Designing a minibinder for a DUF2284 domain-containing protein from Bacillota

Target: MVDADDLVFEYEFRKYCEMNNCGNYGKNYGCPPDCGTPAEMEQKARKYQKALVLQTIQPVKDITDASETGPLKKKHNAVVRRFMDQLAEAGIKGLPIMAGPCSQCKICGKAEGEPCRFPHRVASCLSAYGINVAKLCETCGIPWDYGVHKVGFFAIYMMGEI

Starting binder: DDDEHELDIVILGPNDDDVVVIKILFSGDGLRLIEVDASNVESYTAVIDDDDDDDDNYYVEVEYKGKDGKILTVRIIILNFSLLL

The two are predicted to dock like this:
């Protein structure tokens, strides 16, 4: 049994994007600062009263090896985006929240000083929204930690616009 | 809307030969697992929370074990934020 709890937005998590560990800060329209302030991102998500949470957990040799986990993240994002597009085609409009920078283009126009080529398809990640994934796991009743031989990724489709 | 929609989650394995298709029925307020179609799989399990505590149709988990012994898990959960209004 899972009570329907609010998503927890931690504005101070924005500092992790500003550290630029993934390399996309200021280089992707789905990432900060172009995606919006933490408050703007929370407000965008709060236009909806339902969240469809998707999680994939994939085997890895070593969860700390980005050369292994990076491609798995891309596989996850492709799977969940295909599913979300099916929802949209069926008339269920919503807000995609992904597991990495917007991947609509091979190279984002922001990185090249160009306007976004697909502004209606831009999607930001859970980190850009400041979503506390540990608390999300608690709300959903699922484990936070899967050890070093599994990697988990999330996606959220906000739906039921108010 | 209130219409039911049959939707697929399609996952490819490490060599793209391991295809798992999870078919679900989505009605806006609920999820129901219809079918798991998996090739090259040793086993799979599916969990649907079907208890009488008002969240029975909001949780689907599929755990797929490939012939190489590696396990892939997909979870689908609906969170209702009606208390946010």

All structures here are computed, and each binding change is a prediction from a modelled interface, not a measurement.

1. The starting binder is our first reference. Its I77, in strand 6, pairs backbones with target V53 and rests against target C140 and I142. What is the expected binding outcome of I77Y? Result: Probably diminished binding, so the reference stays. Tyrosine keeps these contacts and adds side-chain contact with V53, but binder F26, R75 and F81 each lose some packing. The larger ring may nudge the binder out of place.

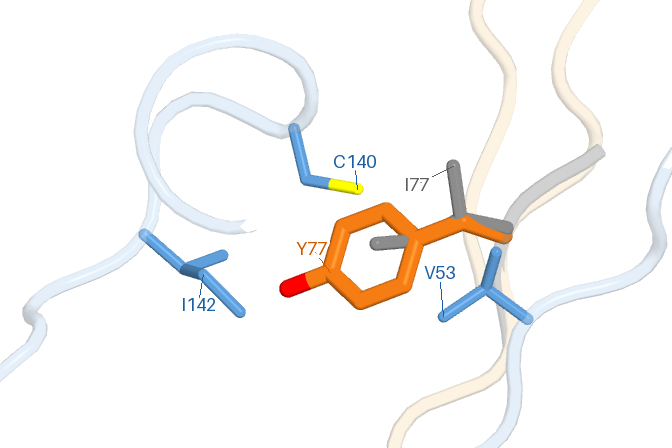
I77Y beside target V53, C140 and I142, with the old side chain gray, the new one orange and target residues blue. Only one of the repeated predictions is pictured each time, with dashes for its possible hydrogen bonds; the text follows the consensus of the predictions, so the two can differ.

2. Binder loop residue N57 has no lasting target contact. F81, also in a loop, nestles among target D5, D6, L7, Q49, K50, A51 and M158, pairing backbones with Q49. Would N57V+F81L tighten or loosen the predicted grip? Result: Loosen it greatly. The model cannot place this mutant reliably. Leucine may underfill the ring's site, though N57V could also contribute.

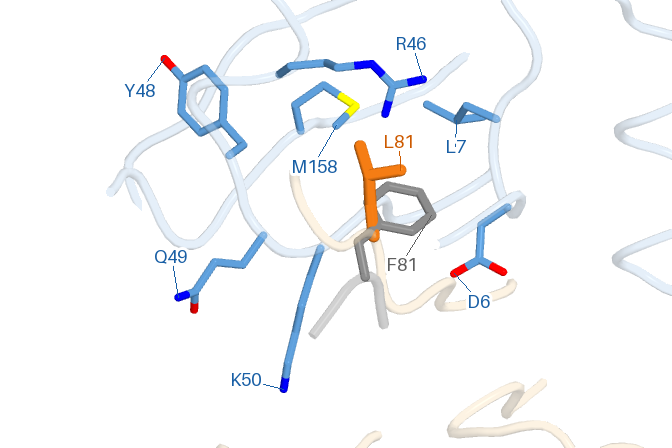
F81L among target residues including D6, L7, Q49, K50 and M158.

3. Binder loop residue L12 grazes target K75, while T73 in strand 6 lies against target I57 and pairs with its backbone. Does L12E+T73V sacrifice predicted binding strength? Result: Yes, strength is sacrificed. Valine preserves threonine's contacts and E12 forms a salt bridge with target R82, but binder G13 loses its hydrogen bond to K75 and F26 leaves target L52. The new charge pair may tug the loop aside, although either swap could be responsible.

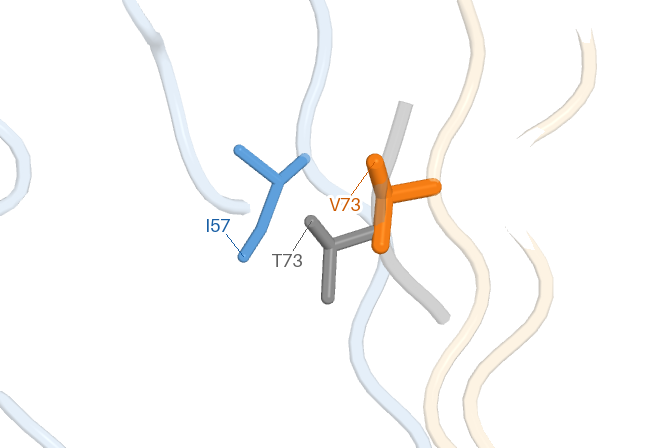
T73V next to target I57.

4. Binder D8, in strand 1, has a backbone hydrogen bond to target Q86, and I71 in strand 6 only brushes target I57 and P59. If D8G+I71L were the only difference from the reference, would predicted binding remain the same? Result: No, it would decrease. L71 settles against P59, but G8 loses the hydrogen bond and the binder shifts. Despite gains elsewhere, binder H5 leaves target A90 and I92, and binder L7 leaves F83. Glycine may make strand 1 too flexible, but neither swap is tested alone.

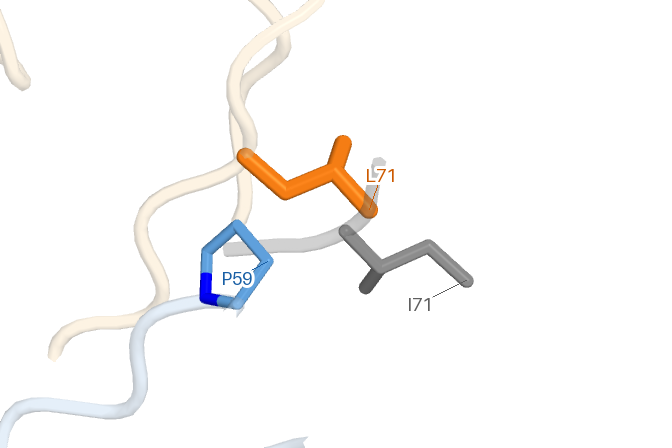
I71L next to target P59.

5. We return to binder I77, paired with target V53 and touching C140 and I142. Is predicted binding impaired by I77W? Result: Yes, severely, and no dependable binding arrangement emerges. Tyrosine hurts and the larger tryptophan hurts more, which suggests limited room beside the paired strands.

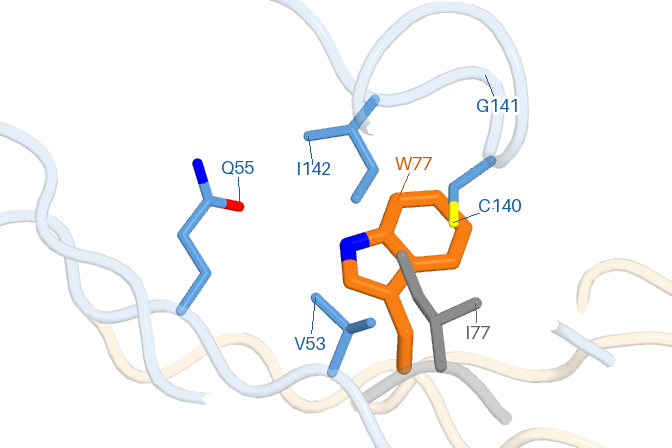
I77W near target V53, Q55, C140, G141 and I142.

6. Binder Y59, in strand 5, just reaches target I142, and loop residue L84 has no stable target contact. What is the expected binding outcome of Y59R+L84H? Result: Probably improved binding, and this mutant becomes the reference. R59 hydrogen-bonds to the backbone of target C140 and G141, while H84 only skims target R46. Binder L72 moves from target Q58 to P59, and the contacts of binder G13 with K75 and I77 with I142 lapse. Arginine's long reach and hydrogen-bond donors suit exposed backbone carbonyls, a plausible reason for the gain, though the swaps are never separated.

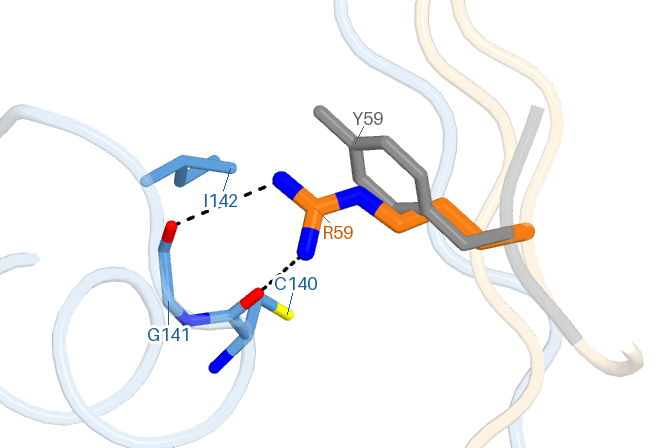
Y59R beside target C140, G141 and I142.

7. Binder D54 sits in a loop without consistent target contact. Would D54K tighten or loosen the predicted grip? Result: Loosen it greatly, so we keep Y59R+L84H. Lysine finds no steady partner either, yet strand 1 rearranges: binder H5 leaves target A90, and binder L7 leaves F83 and Q86, while V10 gains a hydrogen bond to Q86. The contacts do not explain how this charge reversal acts at a distance.

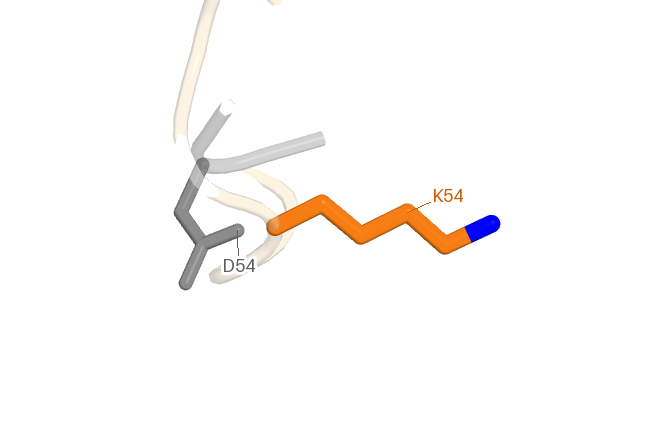
D54K, with the old binder overlaid on the new pose and no target residue near enough to draw.

8. Binder H5, in strand 1, leans on target A90 and I92. R75, in strand 6, pairs backbones with target Q55, hydrogen-bonds to Q55 and Y146, and touches I142. Does H5F+R75Y sacrifice predicted binding strength? Result: Yes, heavily, and the binder's placement becomes uncertain. A rigid tyrosine probably cannot reproduce arginine's hydrogen bonds, but H5F may share the blame.

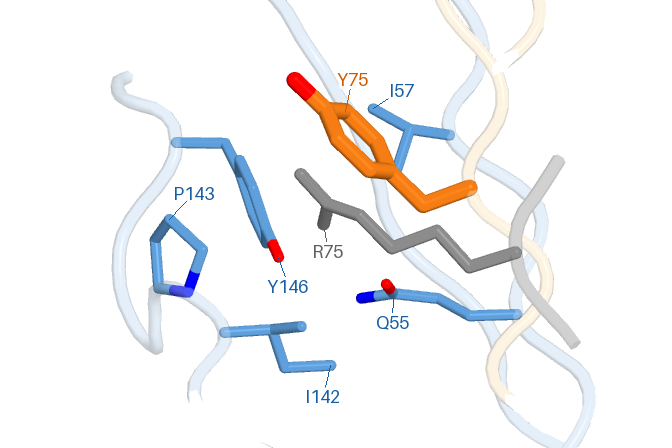
R75Y, overlaid on the earlier design's pose, near target Q55, I142 and Y146.

9. Binder D8 bonds through its backbone to target Q86, and R75 engages target Q55, I142 and Y146. If D8M+R75I were the only difference from the reference, would predicted binding remain the same? Result: No, it would fall sharply, with no trustworthy complex modelled. Isoleucine suits a strand but offers no side-chain hydrogen bonds. That may matter here, although the effect of D8M is unknown.

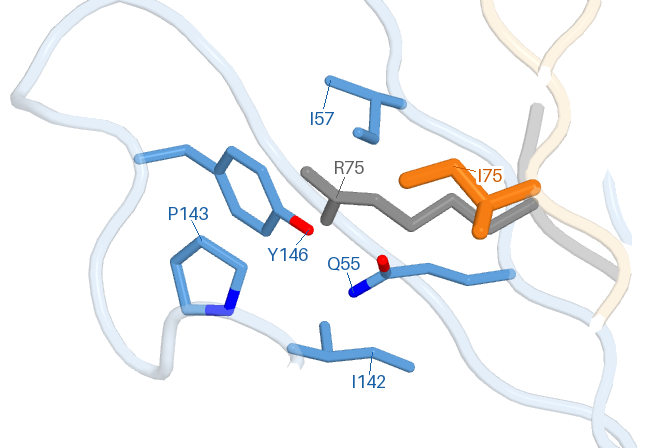
R75I near target Q55, I57, I142 and Y146.

10. Binder T73 meets target I57 through both backbone and side chain. Is predicted binding impaired by T73S? Result: Yes, severely; the model no longer settles on a position for the binder. Serine keeps the hydroxyl but lacks the methyl group. Since the valine mutant still docks, a branch close to the backbone probably helps hold the strand extended and against I57.

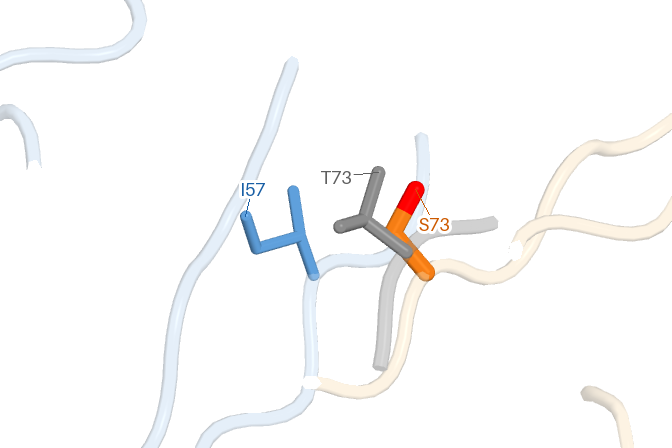
T73S next to target I57.

11. Binder V10, in strand 1, lies along R82 of a target helix. What is the expected binding outcome of V10T? Result: Probably much diminished binding. Threonine still touches R82, but binder F26 loses target L52 and L87, and smaller contacts shuffle along strand 6. With the shape nearly unchanged, the added polarity may be unsettling the nearby hydrophobic packing.

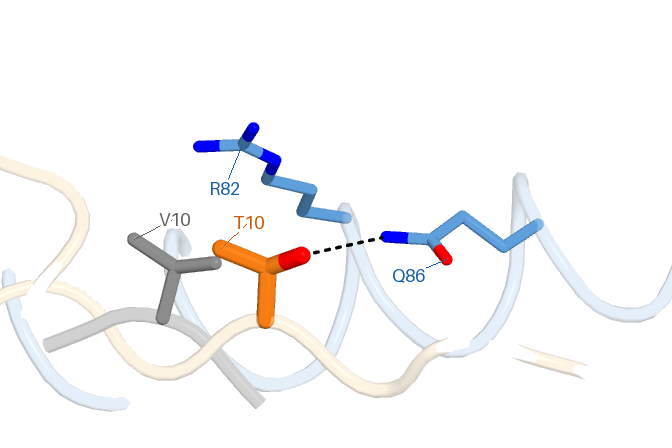
V10T beside target R82 and Q86.

12. Binder I76, in strand 6, presses against target L52. Would I76V tighten or loosen the predicted grip? Result: Loosen it greatly, leaving the docking in doubt. Valine is only a carbon smaller, so this site probably needs isoleucine's full reach to pack tightly.

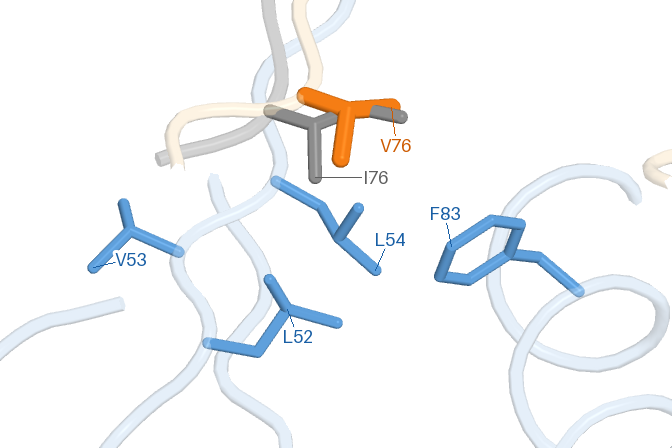
I76V near target L52, V53, L54 and F83.

13. Consider again binder T73, the partner of target I57. Does T73R sacrifice predicted binding strength? Result: Yes, heavily, and the model finds no convincing fit. Arginine is long and charged and, like serine, lacks the branch that threonine and valine share. This supports a preference for a compact, branched side chain.

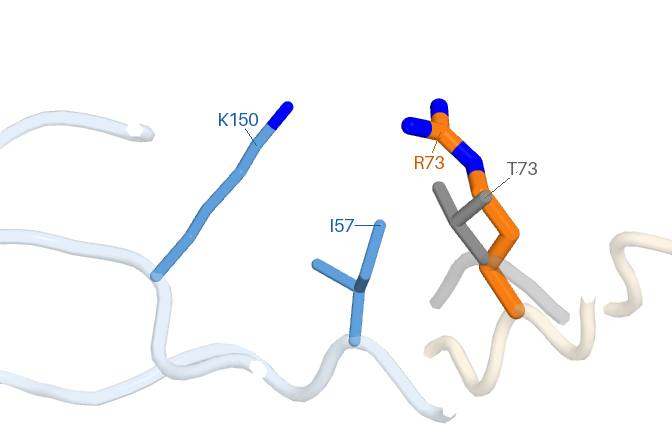
T73R near target I57 and K150.

14. Binder R75 contacts target Q55, I142 and Y146, while I78, further along strand 6, touches target M159. If R75A+I78V were the only difference from the reference, would predicted binding remain the same? Result: No, it would fall sharply, and the complex cannot be modelled with assurance. Alanine removes the polar reach and valine trims a hydrophobic contact, so either could explain the loss.

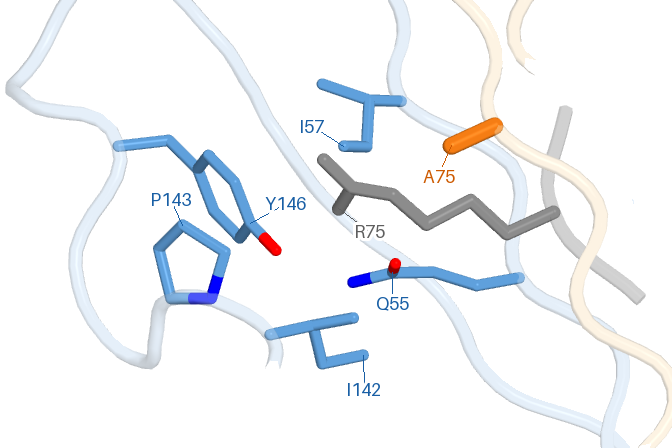
R75A, overlaid on the earlier design's pose, near target Q55, I142 and Y146.

15. Binder L79, in strand 6, pairs backbones with target A51 and touches target D5, V53, T139 and C140. Is predicted binding impaired by L79I? Result: Not at all; it is enhanced, and L79I joins Y59R+L84H in the reference. Isoleucine has the same partners, so the contacts alone do not explain the gain. Its branch near the backbone favors strand geometry and may steady the pairing.

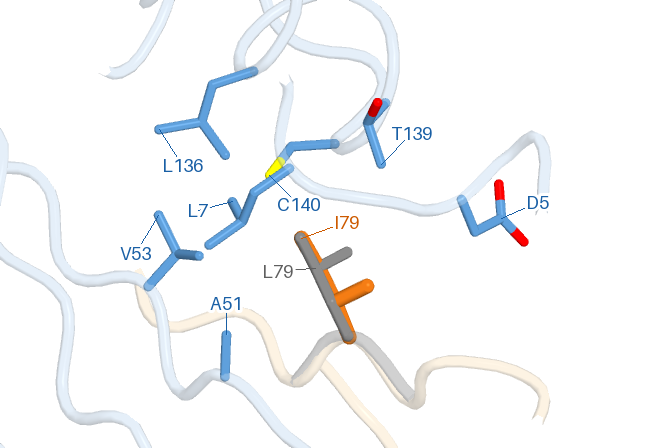
L79I among target residues including D5, A51, V53, T139 and C140.

16. Binder L7, in strand 1, sits against target F83, Q86 and L87, and R75 still engages target Q55, I142 and Y146. What is the expected binding outcome of L7A+R75H? Result: Probably much diminished binding, with no reliable placement. Alanine would leave a gap against the helix, and histidine may be too short for arginine's hydrogen bonds. Their effects cannot be separated.

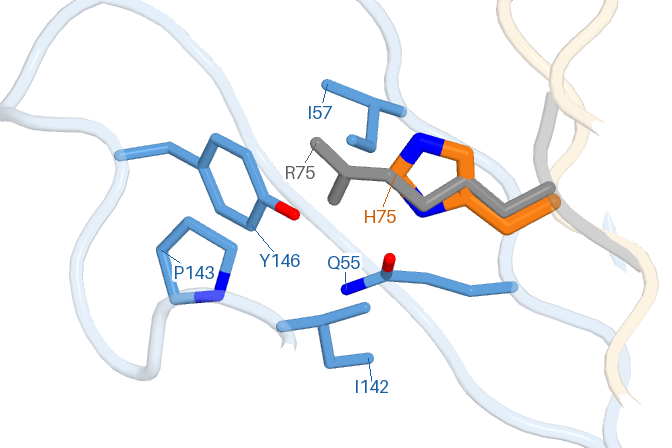
R75H near target Q55, I57, I142 and Y146.

17. Binder V10 still lies along target R82, now in a reference carrying L79I. Would V10T tighten or loosen the predicted grip here? Result: Loosen it greatly. T10 keeps R82 and gains a backbone hydrogen bond to target Q86, but binder L7 slides from F83 and Q86 to A90, which binder H5 loses. Different contacts suffer this time, yet both V10T mutants suggest that a nonpolar side chain here helps seat the binder.

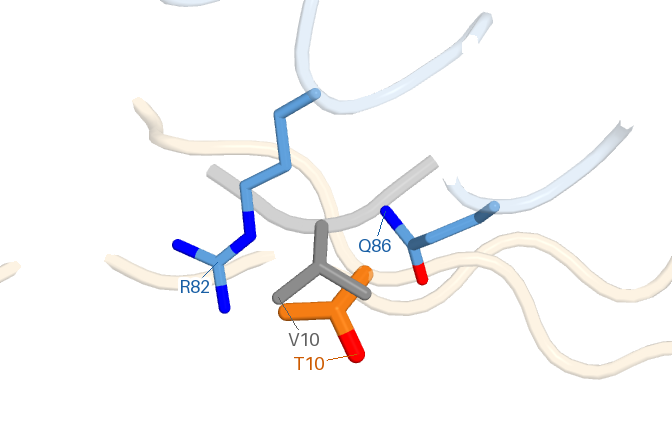
V10T beside target R82 and Q86, with the old binder overlaid on the new pose.

18. Binder H5 rests on target A90. Does H5R sacrifice predicted binding strength? Result: Yes, heavily, so the reference stands. R5 hydrogen-bonds to the backbone of A90, and binder D16 gains a salt bridge with target K75, but binder L7 abandons F83, Q86 and L87 for A90. The new polar contacts apparently cannot repay the lost packing against the helix.

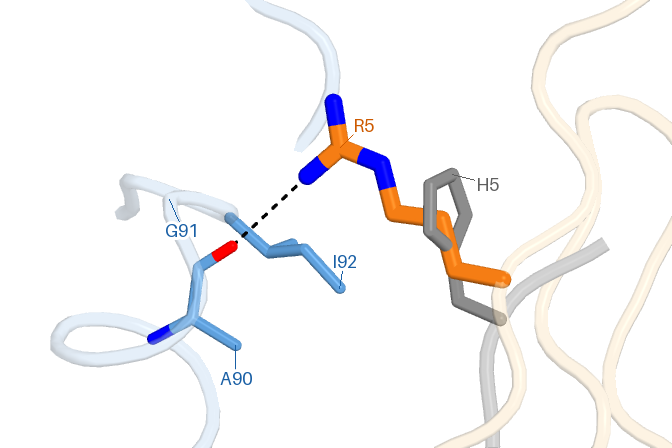
H5R near target A90, G91 and I92, with the old binder overlaid on the new pose.

The best design carries Y59R+L84H+L79I and is predicted to bind far better than the start, with a confidently modelled interface.

Final binder: DDDEHELDIVILGPNDDDVVVIKILFSGDGLRLIEVDASNVESYTAVIDDDDDDDDNYRVEVEYKGKDGKILTVRIIIINFSLHL

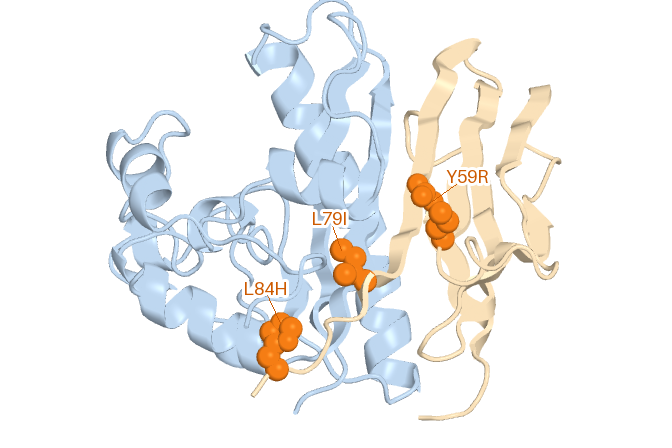
The final complex, with the target pale blue, the binder pale orange and the side chains that differ from the start as orange spheres.

What does this target want? The predictions favor a binder strand paired with the target's backbone at A51, V53, Q55 and I57. Along it they favor compact, branched side chains: threonine at binder position 73 and isoleucine at 76, 77 and 79. Binder R75 supplies hydrogen bonds to target Q55 and Y146, and F81 fills the site around target Q49 and M158. Both look worth keeping, though they are only ever replaced alongside another swap. Arginine at 59, introduced with H84, adds a bond to the backbone of target C140.

Against the target helix spanning V79 to A90, the predictions favor nonpolar binder residues L7, I9, V10 and I11, flanked by H5, with F26 bridging to target L52 and M159. They disfavor large rings at binder position 77, trimming 73 or 76, arginine at 5 or 73, threonine at 10 and lysine at 54. Above all, they warn against gaining a hydrogen bond or salt bridge at the cost of existing hydrophobic packing.